The target is a GNAT family N-acetyltransferase from Ruminococcus.

Target sequence: MNQAIIAGSEIRANSKKLVLHSDRGCQYTSYAFRRVEETTFSEELFAWGLDNMLADPNHVLLAAVIHGEVIGFLHLRMEFQLHHCAEVGEIMELIVSSSARSQGVGKSLLDAAKMCVSEMHCTQIEVTSNRKRTNAHRFYQREQLEMTHVKLTKPLT

Starting minibinder: RDRDRDRLRYRLRIRLVDLDTGRVTELEKDIEFPPLPPDAERDDAPGPLPPIRLDGIPFFLGRRPGDDDFRVLVPLRRNIEIEIDVENLNRR

Predicted starting complex, target first:
């Protein structure tokens, strides 16, 4: 079996692919988890960042697996925030395969993240979502997250 | 439909490989989800099973109401290869 379902750190070594194994021999490369936004993608920086995050207990990288396939991914960061005087969990990424949308995968990932933050004694869970992603906003509101803040950004490069 | 009220049974197989040491840890366990409460909503969260822990890694277990798909959610670990296989025991 050289095709393994790895909800794991193969990308860490940059010498291995994240391989999804199923009875039908499906494969997933590290590029399947790559998120390309408005920034230049660097495989070296991505692998370095992922390796550091996997070594840091304040980062949780959840994979959702069904029938031997990874169909969703959530990145959770936990950090003490002075204005809350408490540990706060923040969802940095939430990705669900297009073939598995509307099947409750996002909710399953969010519920698992809530259990993780509870175990770390966080007092709340937050997410920042691009204002253009209206479907994500509707999902988070259905999951009873309130829109209480805005995020302002200024590019420096 | 009535699957939300049925007991659902699965065989979970987990194989962990520590890529730094080559250590292999394996688990095989039959999982049985209890029936949903009689007044459960269709969109209720997955069942209340506690996570299964293997080498300190929690494997969160769930099913979707109205669907017999078994879901596993697992935090990734540095240099750990995780293989998950699920056998549905309800229909053969």
């Amino acid at each position: 079996m050289n095709q393994a379902i790895i909800a794991g750190s193969e990308i860490r070594a940059n010498s291995k692919k994240l391989v999804l194994h199923s009875d039908r021999g499906c494969q997933y490369t590290s590029y399947a988890f790559r998120r390309v936004e408005e920034t230049t993608f660097s495989e070296e920086l991505f692998a370095w960042g992922l390796d550091n995050m996997l070594a840091d207990p304040n980062h949780v990288l959840l994979a959702a697996v069904i029938h031997g396939e990874v169909i969703g991914f959530l990145h959770l960061r936990m950090e003490f925030q002075l204005h809350h005087c408490a540990e706060v969990g923040e969802i940095m990424e939430l990705i669900v395969s297009s073939s598995a949308r509307s099947q409750g995968v996002g909710k399953s990932l969010l519920d698992a993240a809530k259990m993780c933050v509870s175990e770390m004694h966080c007092t709340q869970i937050e997410v920042t979502s691009n204002r253009k992603r209206t479907n994500a906003h509707r999902f988070y509101q259905r999951e009873q997250l309130e829109m209480t803040h805005v995020k302002l950004t200024k590019p420096l490069t | 439909r009535d699957r939300d009220r049925d007991r659902l049974r699965y065989r979970l197989r987990i194989r962990l490989v520590d890529l730094d040491t080559g250590r292999v840890t394996e688990l095989e366990k039959d999982i049985e989800f209890p029936p949903l409460p009689p007044d459960a909503e269709r969109d209720d969260a997955p069942g209340p099973l506690p996570p299964i822990r293997l080498d300190g890694i929690p494997f969160f277990l769930g099913r979707r109401p109205g669907d017999d798909d078994f879901r596993v959610l697992v935090p990734l670990r540095r240099n750990i290869e995780i293989e998950i296989d699920v056998e549905n025991l309800n229909r053969r």

Every structure here, and the effect of every swap, comes from computer prediction rather than measurement.

Is P75E/R78P predicted to make this binder stickier to the target? No, less sticky. Binder loop residue R78 forms a salt bridge with target D51 and rests against L54 and A55, while proline keeps only L54. E75 adds target V60 to its L62 contact, but puts a charge beside nonpolar side chains. Either swap could be responsible, and neither is kept.

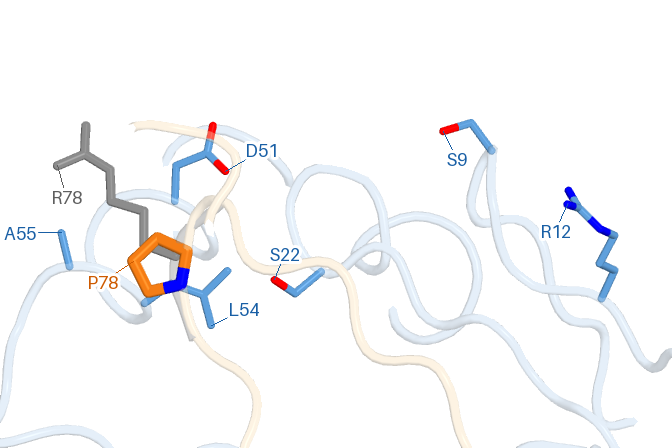
R78P is shown with the old side chain gray, the new one orange, and target residues including D51, L54 and A55 blue. Only one of the repeated predictions is pictured each time, with dashes for its possible hydrogen bonds; a bond that most other predictions lack is treated as absent in the text.

Should F60H/R64L/L76A/R78F be considered a gain-of-binding mutant? No, it is predicted to lose a great deal of binding, and it cannot be placed reliably on the target. Originally, binder F60 covers target helix residues A112, M115 and C116. A more polar histidine may suit that patch poorly, but three other interface positions change with it.

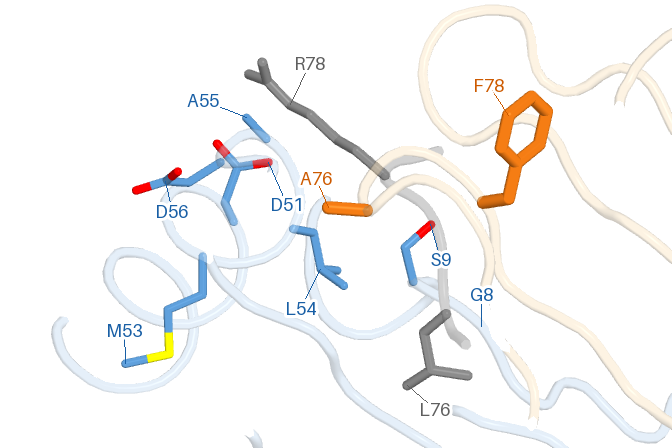
L76A/R78F is overlaid on the starting pose near target D51, L54 and A55.

If the R53H/L76I mutant were made, would it lose grip on the target? Yes, its predicted grip loosens sharply, leaving its position uncertain. Histidine, shorter and mostly uncharged, is unlikely to preserve R53's salt bridge to target E119. Isoleucine branches close to the backbone and might disturb L76's backbone hydrogen bond with target L61.

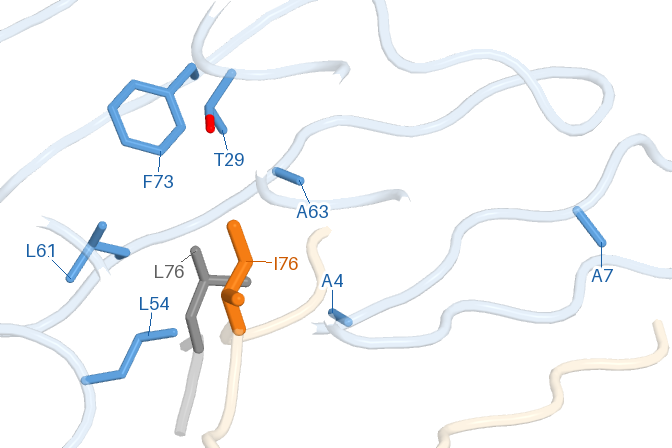
L76I appears with target L54, L61, A63 and F73.

Does A45L/R53A/D69E/F70Y strengthen how the binder holds onto the target? No, predicted binding gets weaker. A53 gives up the salt bridge to target E119, and E69 keeps a hydrogen bond to target H67 but loses contact with I66. Binder L45 and Y70 only graze the surface, probably too lightly to compensate.

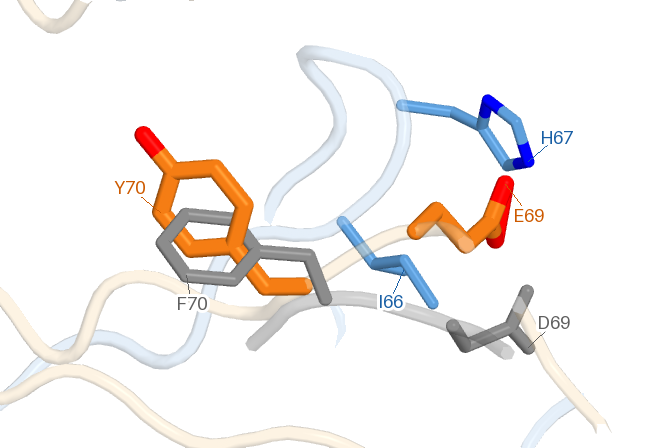
D69E/F70Y is shown beside target I66 and H67.

Does R78P/I84V make this binder stickier? No, it is predicted to be about equally sticky, so the starting design stays. Proline again forfeits the salt bridge to target D51, but binder strand residues V84 and I80 gain backbone hydrogen bonds to target L18 and S22, respectively. These may offset the loss.

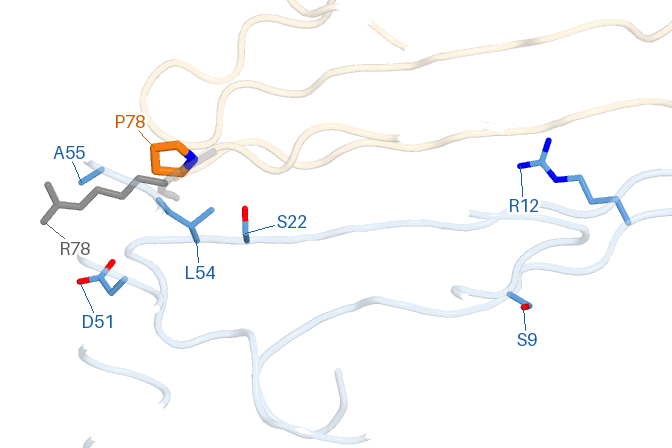
R78P appears with target S22, D51, L54 and A55.

Should L19F/I84L count as a gain-of-binding mutant? No, the computed effect is neutral. Two binder positions without stable contacts find partners, F19 against target H21 and L84 against target V65. Meanwhile, binder R71 loses hydrogen bonds to target G104 and S108, so the changes may cancel. Neither swap is kept.

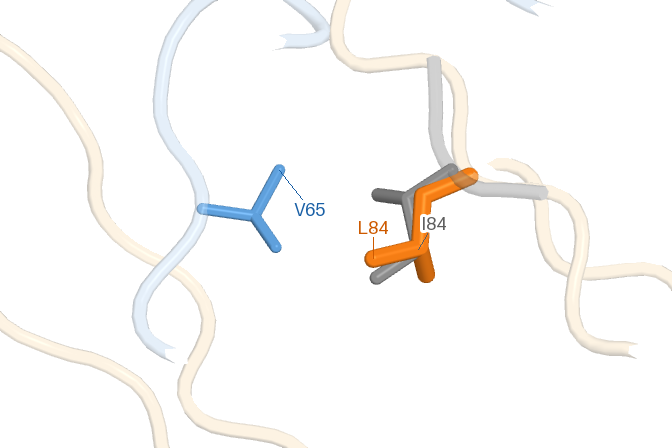
I84L is shown next to target V65.

Would an A45I/D69Y/E81D/D85W mutant lose grip? Yes, its modelled grip loosens greatly, and no dependable bound arrangement emerges. Of the original residues, only D69 steadily touches the target, at loop residues I66 and H67. Tyrosine may be too bulky there, though the other swaps could also disturb the binder.

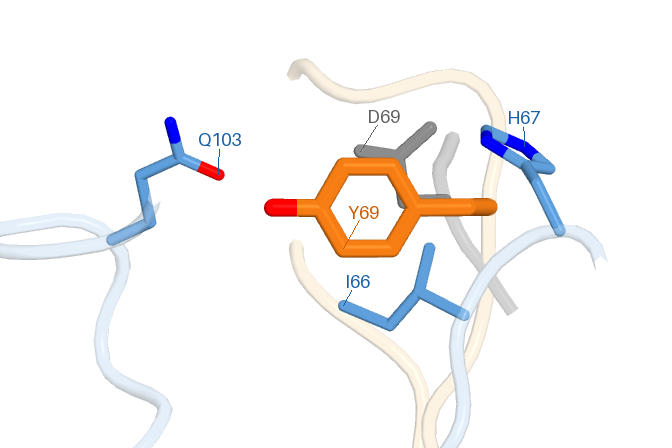
D69Y is overlaid on the starting pose beside target I66, H67 and Q103.

Does R64D/I80R strengthen the binder's hold? No, predicted binding stays roughly where it was, and the swaps are set aside. D64 loses the arginine's hydrogen bonds to the backbone of target S102 and Q103, while R80 gains a backbone bond with target S22. Either the trade is even or those loop bonds contribute little.

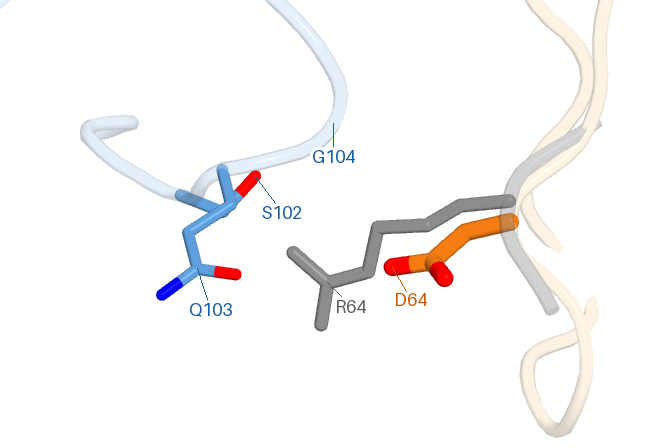
R64D appears with target S102, Q103 and G104.

Does R78L/E83V make the binder stickier? No, it is predicted to be far less sticky, with no trustworthy placement. Leucine cannot replace R78's charge pairing with target D51, and binder E83 had no stable contact to lose. Since R78P/I84V tolerates losing the same salt bridge, the contacts do not fully explain this drop.

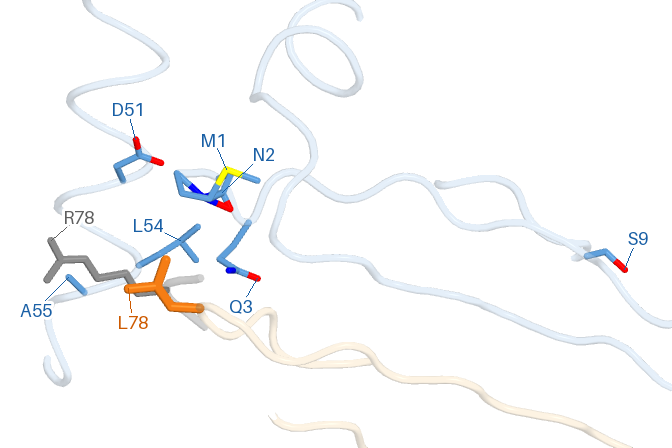
R78L is shown with target D51, L54 and A55.

Should L73T/L76Q be considered a gain-of-binding mutant? No, predicted binding falls steeply, and where the binder sits becomes unclear. Binder strand residue L73 nestles among target A64, S108, L109 and A112, a mostly nonpolar patch, while L76 pairs with the backbone of target L61. Polar replacements may be costly to bury at these sites.

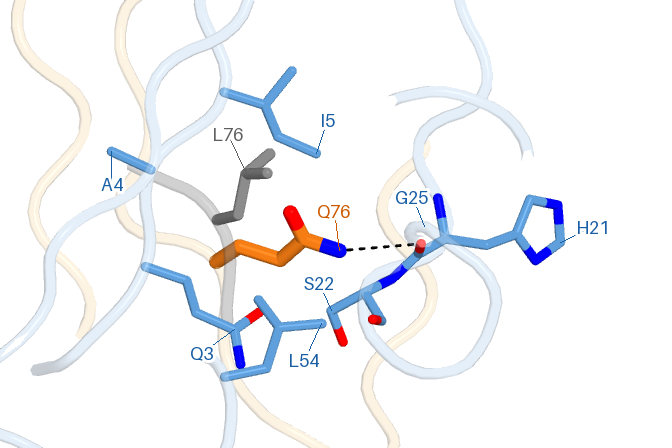
L76Q appears with target I5, H21, S22 and L54.

If the P65L/L73V/E81A/I82V mutant were made, would it lose grip? No, its predicted grip tightens, making it the best design so far, and all four swaps carry forward. V73 keeps the leucine's partners and adds target L62, suggesting that a smaller nonpolar side chain fits well. On the binder's next strand, A81 now meets target H21 and V82 forms a backbone hydrogen bond with target L20, while binder L65 makes no lasting contact. No single swap can take the credit.

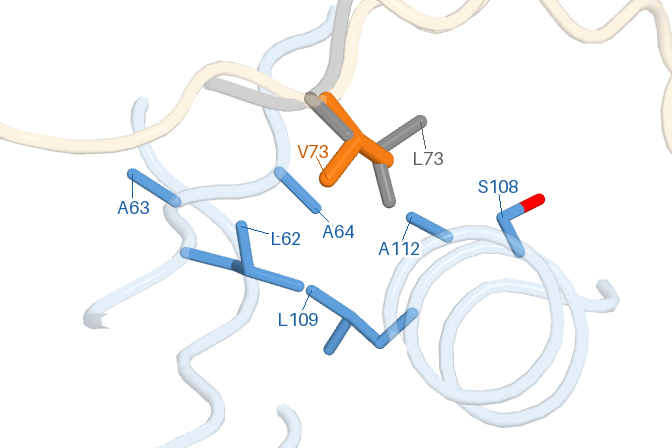
L73V is shown among target L62, A64, S108, L109 and A112.

Does adding L19I/L76F/R77K/R78L strengthen the hold? No, predicted binding gets much weaker than in the best design so far. F76 keeps its contacts with target L61 and also reaches target L20, A63 and F73. However, L78 loses the salt bridge to target D51, K77 loses a hydrogen bond to target S22, and I19 only brushes target H21. The extra nonpolar contact apparently cannot cover these losses, or the ring itself fits badly.

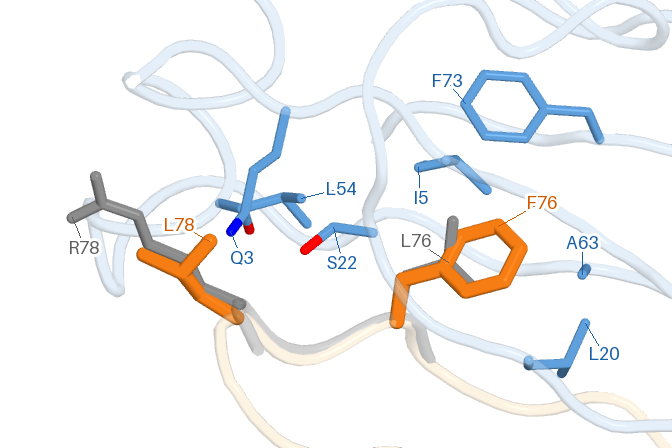
L76F/R78L appears with target L20, L54, A63 and F73.

Does D69W/R78A make the binder stickier? No, it is predicted to be much less sticky. W69 touches target I66 as well as H67, but A78 loses target D51 and A55, keeping only L54. Removing the salt bridge and putting a large ring in a loop could both contribute.

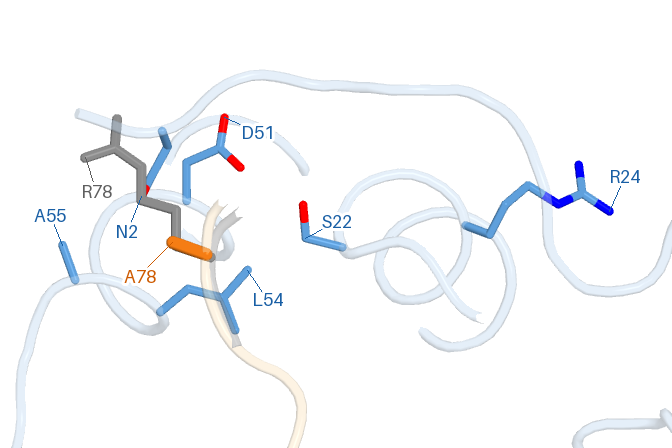
R78A is shown near target D51, L54 and A55.

Is L19F/P46L a gain-of-binding mutant? No, predicted binding is about unchanged, and neither swap carries forward. F19 extends from target H21 to D23, while L46 trades target K107 for S108, D111 and A112 along the same helix. Touching more residues does not by itself improve a design.

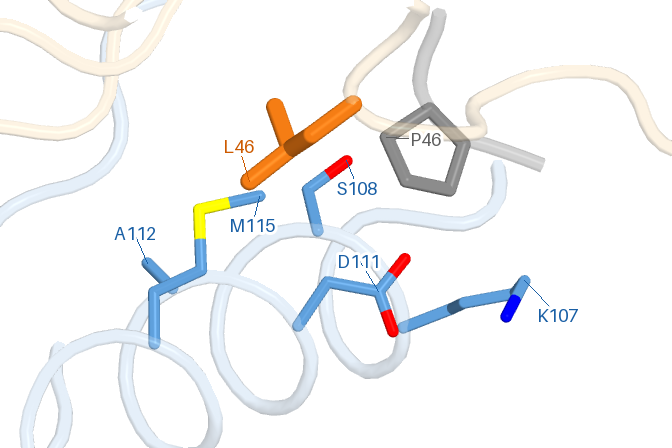
P46L appears with target K107, S108, D111 and A112.

Would an L61V/R71I mutant lose grip on the target? No, its predicted grip tightens, and both swaps are kept. Binder R71 touches target I66 and hydrogen-bonds to Q103 and S108. Isoleucine gives up those bonds and lies against target I66, V105 and S108, which suggests that this site suits a compact nonpolar side chain. Binder P48 also settles against target D111 and M115. Binder position 61 has no stable target contact before or after, but could help indirectly.

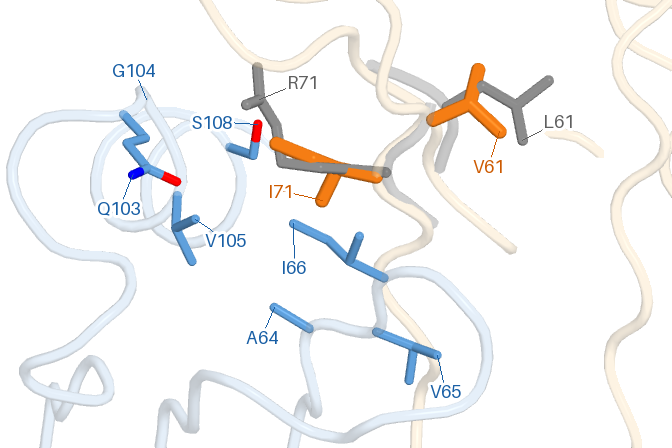
R71I/L61V is shown with target I66, Q103, V105 and S108.

The best design overall carries L61V/P65L/R71I/L73V/E81A/I82V and is predicted to bind far better than the starting one.

Final sequence: RDRDRDRLRYRLRIRLVDLDTGRVTELEKDIEFPPLPPDAERDDAPGPLPPIRLDGIPFFVGRRLGDDDFIVVVPLRRNIAVEIDVENLNRR

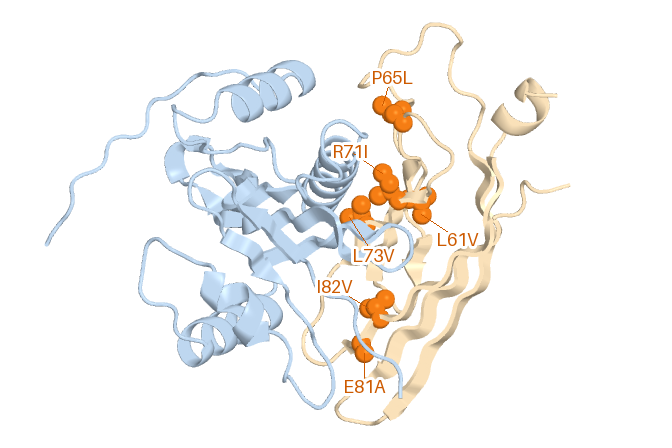
The whole final complex has the target in pale blue, the binder in pale orange, and side chains that differ from the start as orange spheres.

For this target, the predictions favor a binder strand and adjoining loop whose V72, V74 and L76 pair backbone to backbone with target V65, A63 and L61. Compact nonpolar side chains at binder positions 71 and 73 fit between that target strand and the helix bearing V105, S108, L109 and A112, while the binder's aromatic F60 covers target A112, M115 and C116. Around this core, the predictions favor arginines at binder positions 53 and 78, facing target E119 and D51, and a small polar D69 beside target H67.

They argue against polar replacements in the core and against replacing binder R53, D69 or L76, since every mutant that does so fares worse. Replacing R78 is tolerated only once, alongside new backbone bonds elsewhere. Because the swaps always come in groups, these preferences are inferences, but they point toward keeping the backbone pairing and salt bridges while refining the nonpolar fit without adding bulk.